# Mutants of a helical minibinder against a cyanobacterial acyl carrier protein

The binder covered a mostly helical surface of acyl carrier protein from Cyanophyceae, where exposed hydrophobic side chains lay among charged and polar ones. It was a 77-residue minibinder that met this surface with its second and third helices.

Target sequence: MNKEQIFQIIKKYTYEIAPELEEVPISPTDSLKNLGIDSVNRAEIIMMVMEELSLNIPRIELAGSKNIGELADIFAFKLEAINSQS

Starting binder sequence: SYREEIEDIIEKLEELKEGSTDSPTKTIIQKLIKEAEEILEFADEHPDDDDKEDKEKIQKGIDEFYDILEDLKKRMQ

Folding the sequences together gives this model.
């Protein structure tokens, strides 16, 4: 699964959790915070993405991401790391 | 200390869970408690080393949990 596919999954759950954003285009340079999503909803989006990907990334490793694109990069990296170890 | 802050966060999350009347909110809080415990384990593995990146990550995680506590309280009012 590549970065673009992961980005689309993040967008899907973002729109599901924050349906008021339906008309707002979301790009990799946006951050969930800057889109006006509160901290509880942001955590929920991350949890839903991790569940779909069957990943369990410690929150501390996500804390460094500046935007959704970097968030997708972290998810893509972790999926590749798991595949390499198997 | 980071340990004291994370333990305070967990205690407050447990209090909010007990005060919650709906199952989806309780489920989210329970997952957040598990995530806070994971940060605690990370901090215990890296006590007082000179790695500024680790300290910054721990502090960012703590700050985010305090934001979450504030937003949870607003939702439950």
């Amino acid at each position: 699964m590549n970065k673009e596919q992961i980005f689309q999954i993040i967008k899907k759950y973002t729109y599901e959790i924050a349906p008021e954003l339906e008309e707002v285009p979301i790009s990799p340079t946006d951050s969930l915070k800057n889109l006006g999503i509160d901290s509880v909803n942001r955590a929920e989006i991350i949890m839903m993405v991790m569940e779909e990907l069957s990943l369990n990334i410690p929150r501390i490793e996500l804390a460094g991401s500046k935007n959704i694109g970097e968030l997708a990069d972290i998810f893509a990296f972790k999926l590749e790391a798991i595949n390499s170890q198997s | 200390s980071y340990r004291e802050e994370i333990e305070d966060i967990i205690e407050k999350l447990e209090e909010l869970k007990e005060g919650s009347t709906d199952s989806p909110t309780k489920t989210i809080i329970q997952k957040l408690i598990k995530e806070a415990e994971e940060i605690l384990e990370f901090a215990d593995e890296h006590p007082d080393d000179d790695d500024k990146e680790d300290k910054e990550k721990i502090q960012k995680g703590i700050d985010e949990f305090y934001d979450i506590l504030e937003d949870l309280k607003k939702r439950m009012q």

On the target, the site ran from the loop residue Asp38 through Ser39, Val40, Glu44 and Met47 to Arg59 and Ile60. All structures and outcomes were computed, and none was confirmed by experiment. Each mutant was compared with the parent sequence, meaning the best design up to that point. Mutations always refer to the binder, and residues of the target are marked as such.

## Glutamate 35 to methionine, glutamate 38 to leucine, isoleucine 68 to methionine

Glu35 formed a salt bridge with target Arg59, Glu38 grazed target Pro58, and Ile68 lay against target Ser39 with a backbone hydrogen bond. Predicted binding was greatly reduced. The complex could not be placed reliably, which left the cause uncertain, although methionine could not have replaced the charge pairing with the arginine.

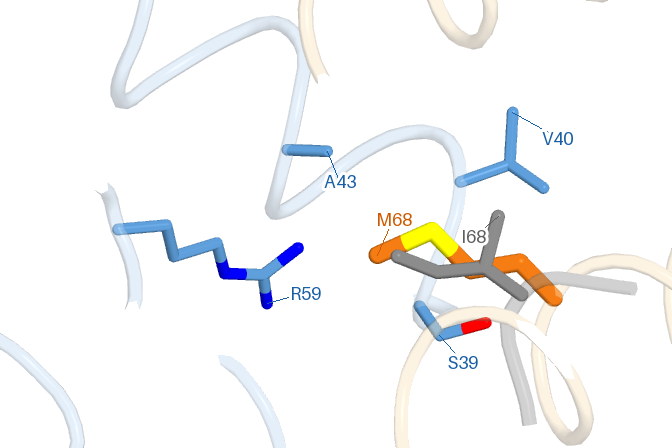
Isoleucine 68 to methionine, with the old side chain in gray, the new one in orange, and target Ser39, Val40, Ala43 and Arg59 in blue. Only one of the repeated predictions is pictured each time, with dashes for its possible hydrogen bonds; the text counts only contacts that most of the models share.

## Glutamate 35 to lysine, lysine 57 to alanine, aspartate 71 to glutamate

Glu35 paired with target Arg59, and Lys57 rested on target Ile60. Asp71 hydrogen-bonded to the side chain and backbone of target Ser39, despite the like charge of target Asp38 nearby. The mutant scored far below the parent sequence and had no dependable binding mode. Lys35 may have repelled the arginine, and the longer Glu71 may have overreached the serine.

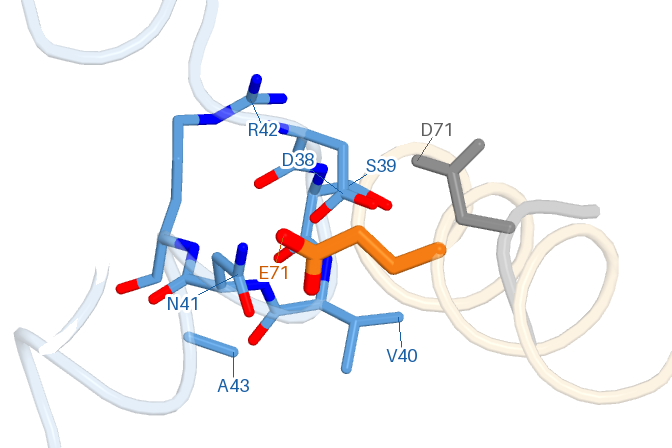
Aspartate 71 to glutamate, overlaid on the parent pose, near target Asp38, Ser39 and Val40.

## Isoleucine 68 to arginine, aspartate 71 to asparagine

Both original residues held target Ser39. This pair was predicted to bind much more weakly, and its docking was uncertain. A long cation and the loss of a carboxylate plausibly disrupted the fit around the serine.

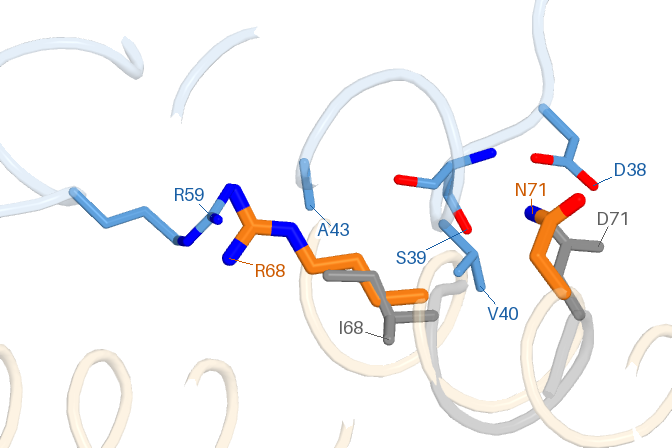
Isoleucine 68 to arginine and aspartate 71 to asparagine, overlaid on the parent pose, near target Asp38, Ser39 and Arg59.

## Lysine 31 to arginine, leucine 72 to alanine

Lys31 leaned on target Met47, and Leu72 covered target Val40. The mutant underperformed in silico. Arg31 kept the methionine contact, whereas Ala72 hardly reached the valine, so lost hydrophobic packing was the likelier cause.

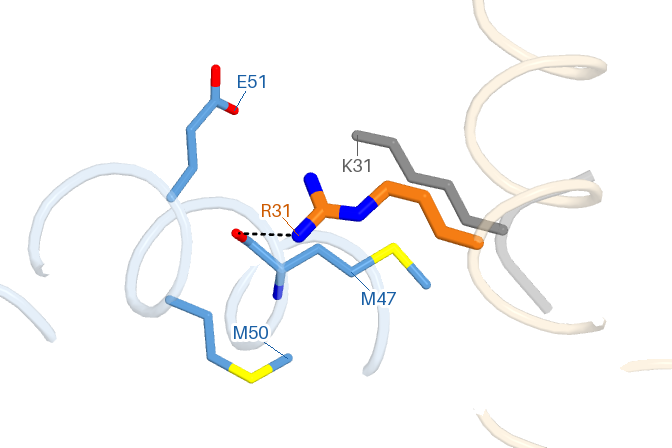
Lysine 31 to arginine beside target Met47, Met50 and Glu51.

## Phenylalanine 42 to aspartate, lysine 57 to arginine, glutamate 64 to arginine

Phe42 and Lys57 both touched target Ile60, while Glu64 formed a salt bridge with target Arg59. Predicted binding was reduced. Arg57 stayed on the isoleucine, but Asp42 made no lasting contact, and Arg64 traded the salt bridge for packing on target Ala63. Either loss could have been responsible.

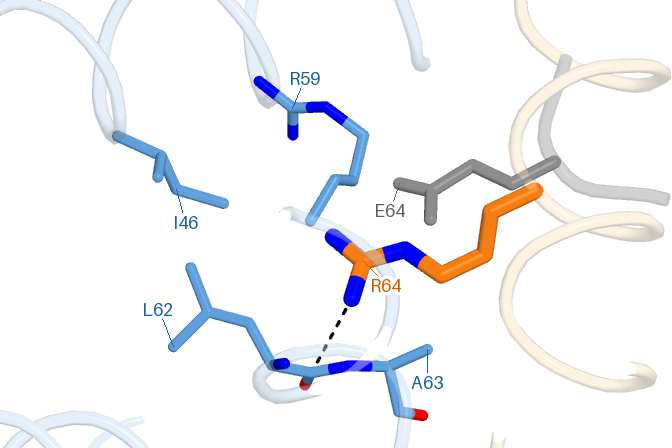
Glutamate 64 to arginine near target Arg59, Leu62 and Ala63.

## Glutamate 35 to glutamine, glutamate 38 to aspartate, lysine 60 to isoleucine

Glu35 was paired with target Arg59, whereas Glu38 and Lys60 only brushed target Pro58 and Ala63, respectively. Predicted binding was essentially unchanged. Gln35 hydrogen-bonded to the arginine and touched target Met47, Asp38 lost contact, and Ile60 settled on the alanine. A neutral amide could apparently stand in for the carboxylate at position 35.

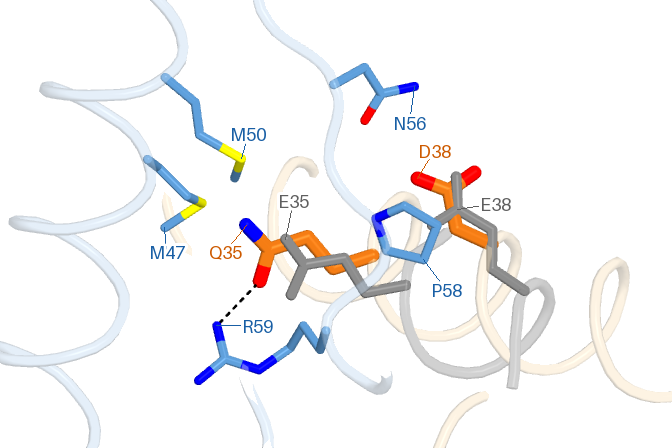
Glutamate 35 to glutamine and glutamate 38 to aspartate near target Met47, Pro58 and Arg59.

## Glutamate 35 to serine, isoleucine 68 to threonine, aspartate 71 to methionine

The original residues engaged target Arg59 (Glu35) and target Ser39 (Ile68 and Asp71). The mutant fell far below the parent sequence in silico. No trustworthy pose emerged, but serine was probably too short to reach the arginine, and methionine lacked the oxygens with which Asp71 accepted hydrogen bonds.

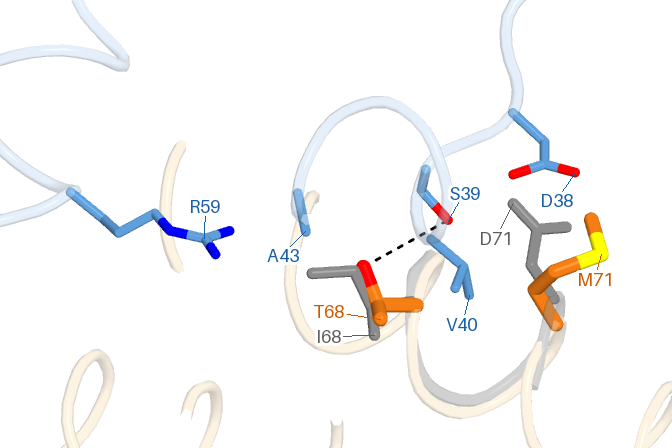
Aspartate 71 to methionine and isoleucine 68 to threonine near target Asp38, Ser39 and Val40.

## Glutamate 64 to leucine, isoleucine 68 to serine

Glu64 bridged to target Arg59, and Ile68 sat against target Ser39. The mutant was predicted to bind more weakly. Leu64 made only glancing contacts, and Ser68 hydrogen-bonded to the serine without packing on it. Phe42 and Ile58 also left target Ile60, and Phe65 left the arginine, suggesting a wider loosening.

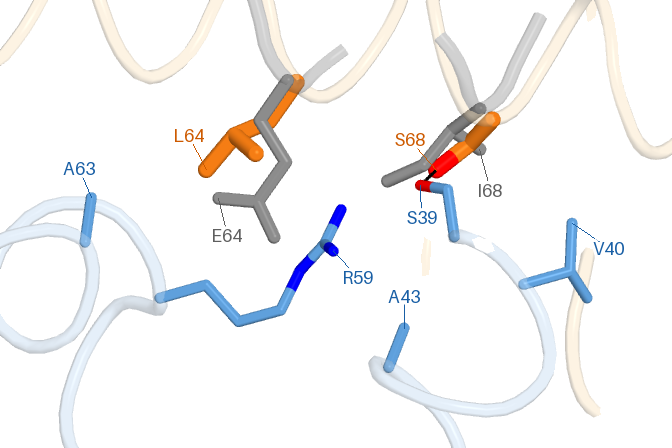
Isoleucine 68 to serine and glutamate 64 to leucine near target Ser39, Arg59 and Ala63.

## Glutamate 35 to glutamine, lysine 57 to alanine

Glu35 held target Arg59, and Lys57 lay on target Ile60. The mutant scored about level with the parent sequence. Gln35 again hydrogen-bonded to the arginine, while Ala57 scarcely touched the isoleucine, so the lysine's packing seemed dispensable.

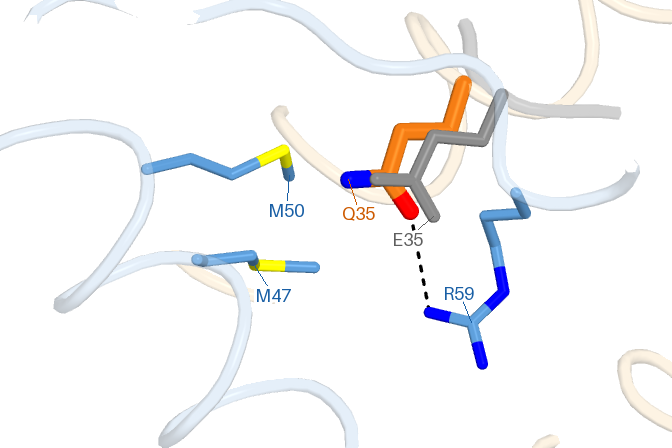
Glutamate 35 to glutamine beside target Met47, Met50 and Arg59.

## Isoleucine 28 to phenylalanine, glutamate 35 to glutamine, glycine 61 to valine

Ile28 touched only target Glu44, Glu35 paired with target Arg59, and Gly61 had no stable contact. Predicted binding was greatly improved, and this mutant became the parent sequence. Phe28 spread across target Val40, Ala43, Glu44 and Met47, Val61 packed against target Arg59 and Ile60, and Gln35 hydrogen-bonded to the arginine. Glu64 switched its salt bridge to target Arg42. Since Gln35 had appeared in two neutral mutants, the added nonpolar packing probably explained the gain, though neither residue was tested alone.

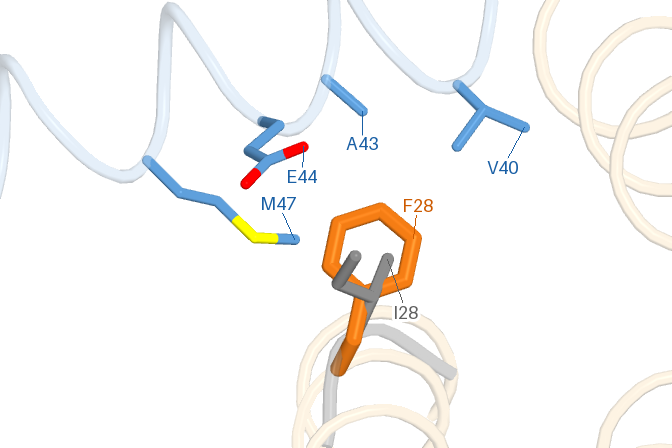
Isoleucine 28 to phenylalanine against target Val40, Ala43, Glu44 and Met47.

## Lysine 60 to glutamate, aspartate 67 to serine

Lys60 skimmed target Ala63, and Asp67 made a backbone hydrogen bond to target Ser39. Predicted binding hardly moved. Glu60 packed on the alanine and bonded to the backbone of target Gly64, while Ile58 left target Ile60. Ser67 retained its bond, as expected for a main-chain interaction.

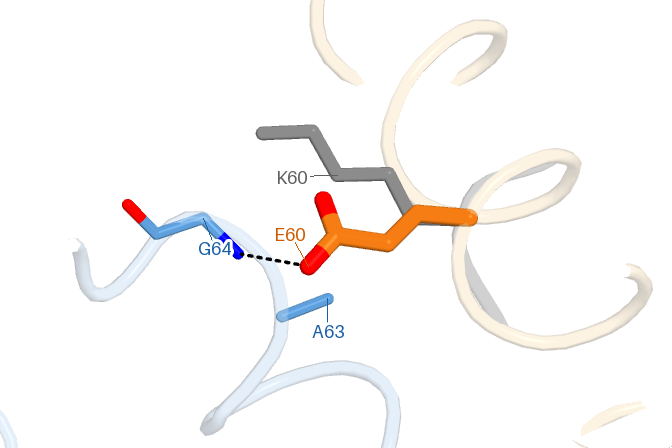
Lysine 60 to glutamate beside target Ala63 and Gly64.

## Phenylalanine 42 to tyrosine, glutamate 53 to alanine, lysine 60 to glutamate

Phe42 covered target Ile60, Glu53 had no regular partner, and Lys60 grazed target Ala63. The mutant matched the parent sequence in silico. Tyr42 preserved the aromatic packing, and Ala53 stayed out of contact. Glu60 again reached the backbone of target Gly64, a peripheral bond that seemed to add little.

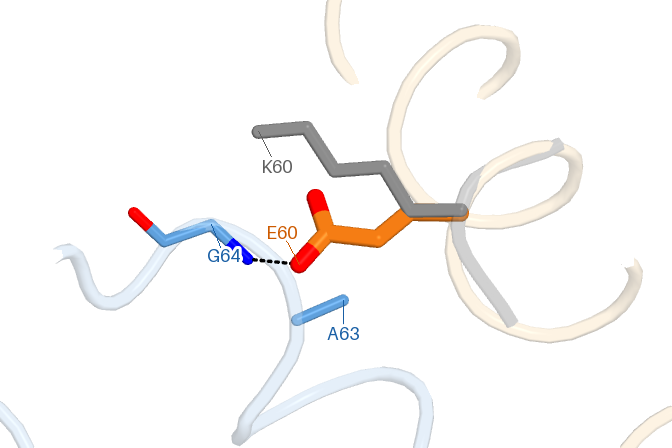
Lysine 60 to glutamate next to target Ala63 and Gly64.

## Lysine 31 to arginine, valine 61 to arginine, glutamate 64 to glutamine

Lys31 touched target Met47, Val61 packed on target Arg59 and Ile60, and Glu64 paired with target Arg42. Predicted binding was about the same. Arg31 and Arg61 kept the packing, although Arg61 brought like charge near target Arg59. Gln64 lost the salt bridge, and Gln35 its hydrogen bond. New bonds from Glu38 and Lys60 to the target backbone may have compensated.

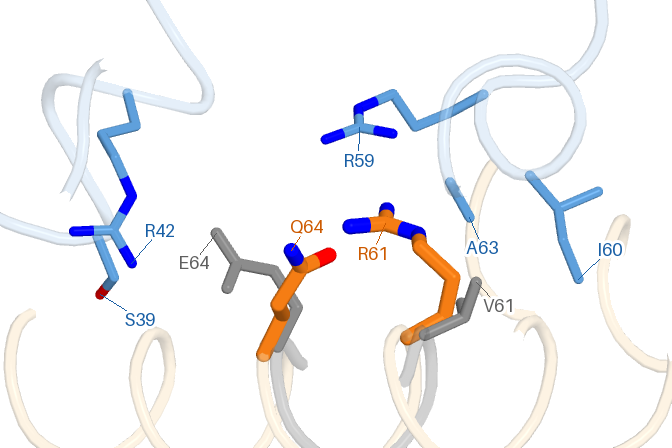
Valine 61 to arginine and glutamate 64 to glutamine near target Arg42, Arg59 and Ile60.

## Phenylalanine 28 to isoleucine, glutamate 38 to isoleucine, aspartate 71 to glutamine

Phe28 spanned the patch from target Val40 to Met47, Glu38 brushed target Asn56 and Pro58, and Asp71 bonded to target Ser39. The mutant scored below the parent sequence. Ile28 reached only target Glu44, and Gln71 packed on target Asp38 and Val40 without bonding to the serine. These losses probably outweighed the new packing of Ile38 on the proline.

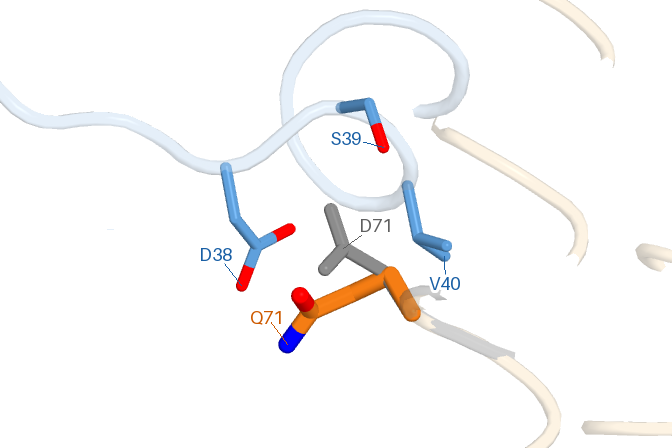
Aspartate 71 to glutamine near target Asp38, Ser39 and Val40.

## Lysine 60 to tyrosine, glutamate 64 to lysine, aspartate 71 to asparagine

Lys60 lightly touched target Ala63, Glu64 bridged to target Arg42, and Asp71 gripped target Ser39. Much weaker binding was predicted. Tyr60 packed on the alanine, but Lys64 exchanged its salt bridge for a like charge near target Arg59. Asn71 bonded to the serine's side chain but no longer to its backbone. Both of these changes probably contributed.

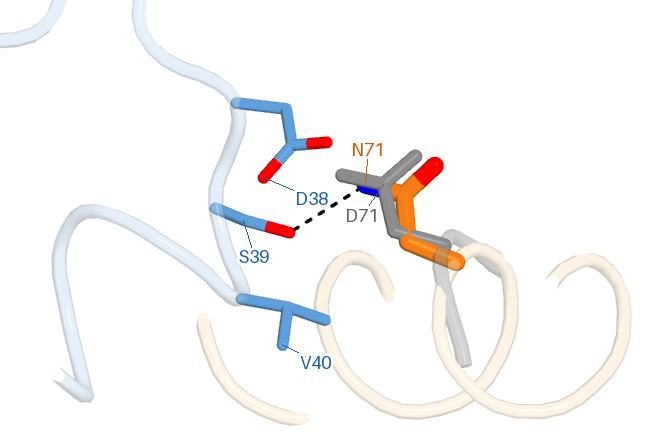
Aspartate 71 to asparagine beside target Asp38, Ser39 and Val40.

## Proline 24 to glycine, aspartate 67 to serine

Pro24 had no persistent target contact, and Asp67 bonded to target Ser39 through the backbone. Predicted binding was effectively unchanged. Gly24 remained out of contact and Ser67 kept the bond, so neither side chain appeared important in this parent sequence.

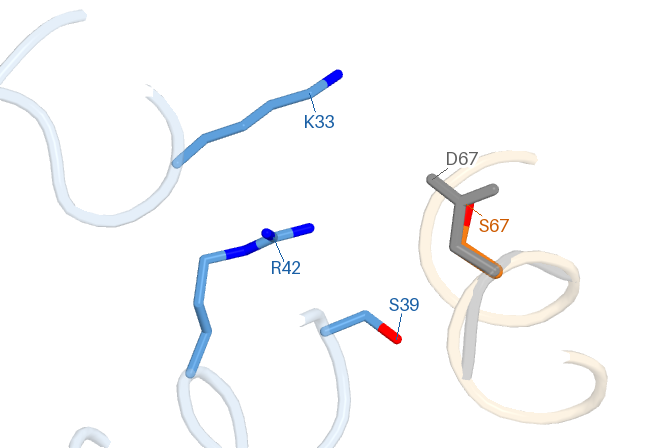
Aspartate 67 to serine near target Lys33, Ser39 and Arg42.

## Leucine 32 to methionine, phenylalanine 42 to tyrosine

Leu32 rested on target Met47, and Phe42 on target Ile60. The mutant outperformed the parent sequence in silico and replaced it. Met32 reached target Ala43 as well as Met47, Tyr42 stayed on the isoleucine, and Asp67 gained salt bridges to target Lys33 and Arg42. Tyr42 had earlier appeared in a neutral mutant, so the longer, flexible methionine was the likelier contributor, though it was not isolated.

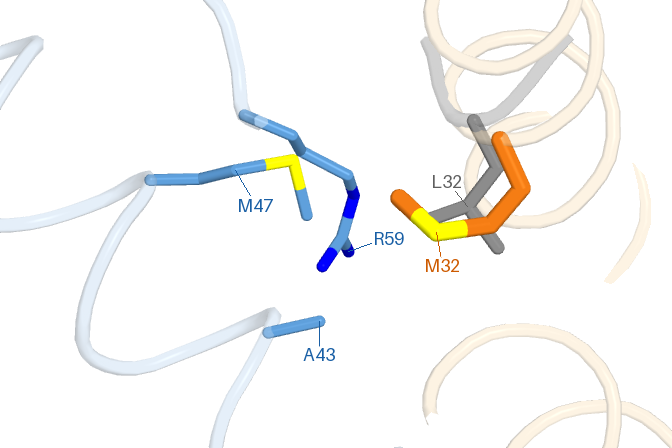
Leucine 32 to methionine near target Ala43, Met47 and Arg59.

## Isoleucine 68 to glutamate, aspartate 71 to asparagine

Ile68 and Asp71 both engaged target Ser39. Predicted binding was reduced. Glu68 gained a salt bridge to target Arg59, but Asn71 again lost the bond to the serine backbone. Met32 also left target Ala43 and Met47, and Glu64 left target Arg42. The new ion pair apparently could not offset these losses.

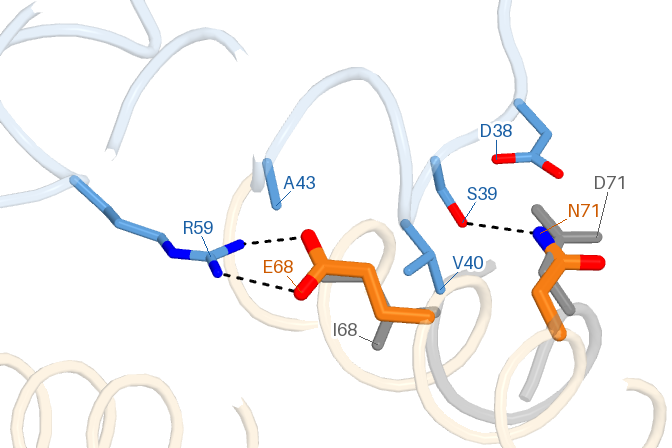
Isoleucine 68 to glutamate and aspartate 71 to asparagine near target Ser39, Val40 and Arg59.

## Glutamate 64 to aspartate, phenylalanine 65 to tyrosine, aspartate 67 to proline

Glu64 paired with target Arg42, Phe65 lay against target Arg59, and Asp67 bridged to target Lys33 and Arg42. The mutant scored far below the parent sequence. Tyr65 kept its packing and Pro67 its backbone bond to target Ser39, but the salt bridges from positions 64 and 67 were gone. Aspartate was probably too short at position 64, and proline may also have strained the helix.

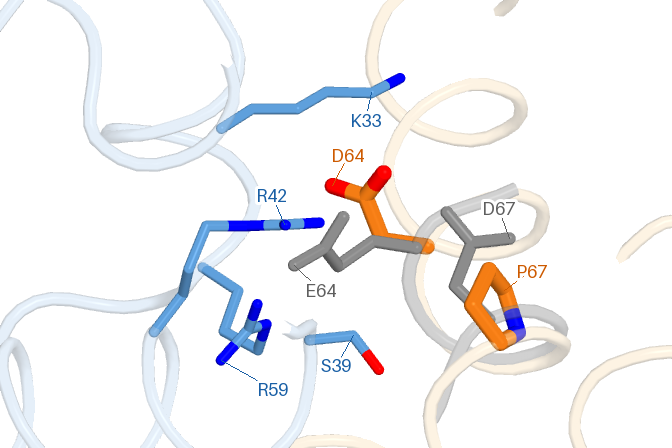
Aspartate 67 to proline and glutamate 64 to aspartate near target Lys33, Arg42 and Arg59.

## The final design and the target's preferences

The best design carried Phe28, Met32, Gln35, Tyr42 and Val61. It had a confidently modelled interface and was predicted to bind much more tightly than the starting binder.

Final binder sequence: SYREEIEDIIEKLEELKEGSTDSPTKTFIQKMIKQAEEILEYADEHPDDDDKEDKEKIQKVIDEFYDILEDLKKRMQ

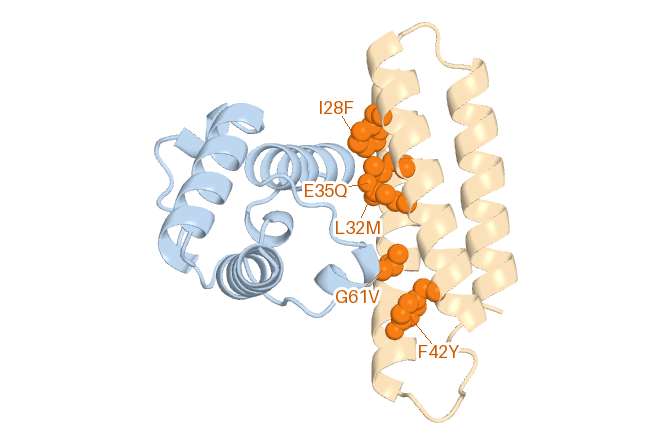
The final complex, with the target in pale blue, the binder in pale orange, and side chains that differ from the start as orange spheres.

The predictions favored broad nonpolar coverage of target Val40, Ala43 and Met47, supplied by an aromatic ring at binder position 28, methionine at 32 and leucine at 72. Around target Arg59 and Ile60, they favored an aromatic residue at 42, glutamine or glutamate at 35, and a side chain at 61 large enough to pack. Glu64 and Asp67 complemented target Arg42 and Lys33, although Gln64 and Ser67 were tolerated in an earlier parent sequence. Position 60, at the rim, accepted varied chemistry.

The fit around target Ser39 appeared least forgiving: every mutant that replaced Ile68 or Asp71 was predicted to bind more weakly, even though Asp71 sat near the like-charged target Asp38. Because mutations were always combined, these assignments remained inferences. The predictions argued against disturbing that pair, placing a positive charge at 35 or 64, shrinking the hydrophobic side chains at 28, 42 or 72, and putting proline at 67.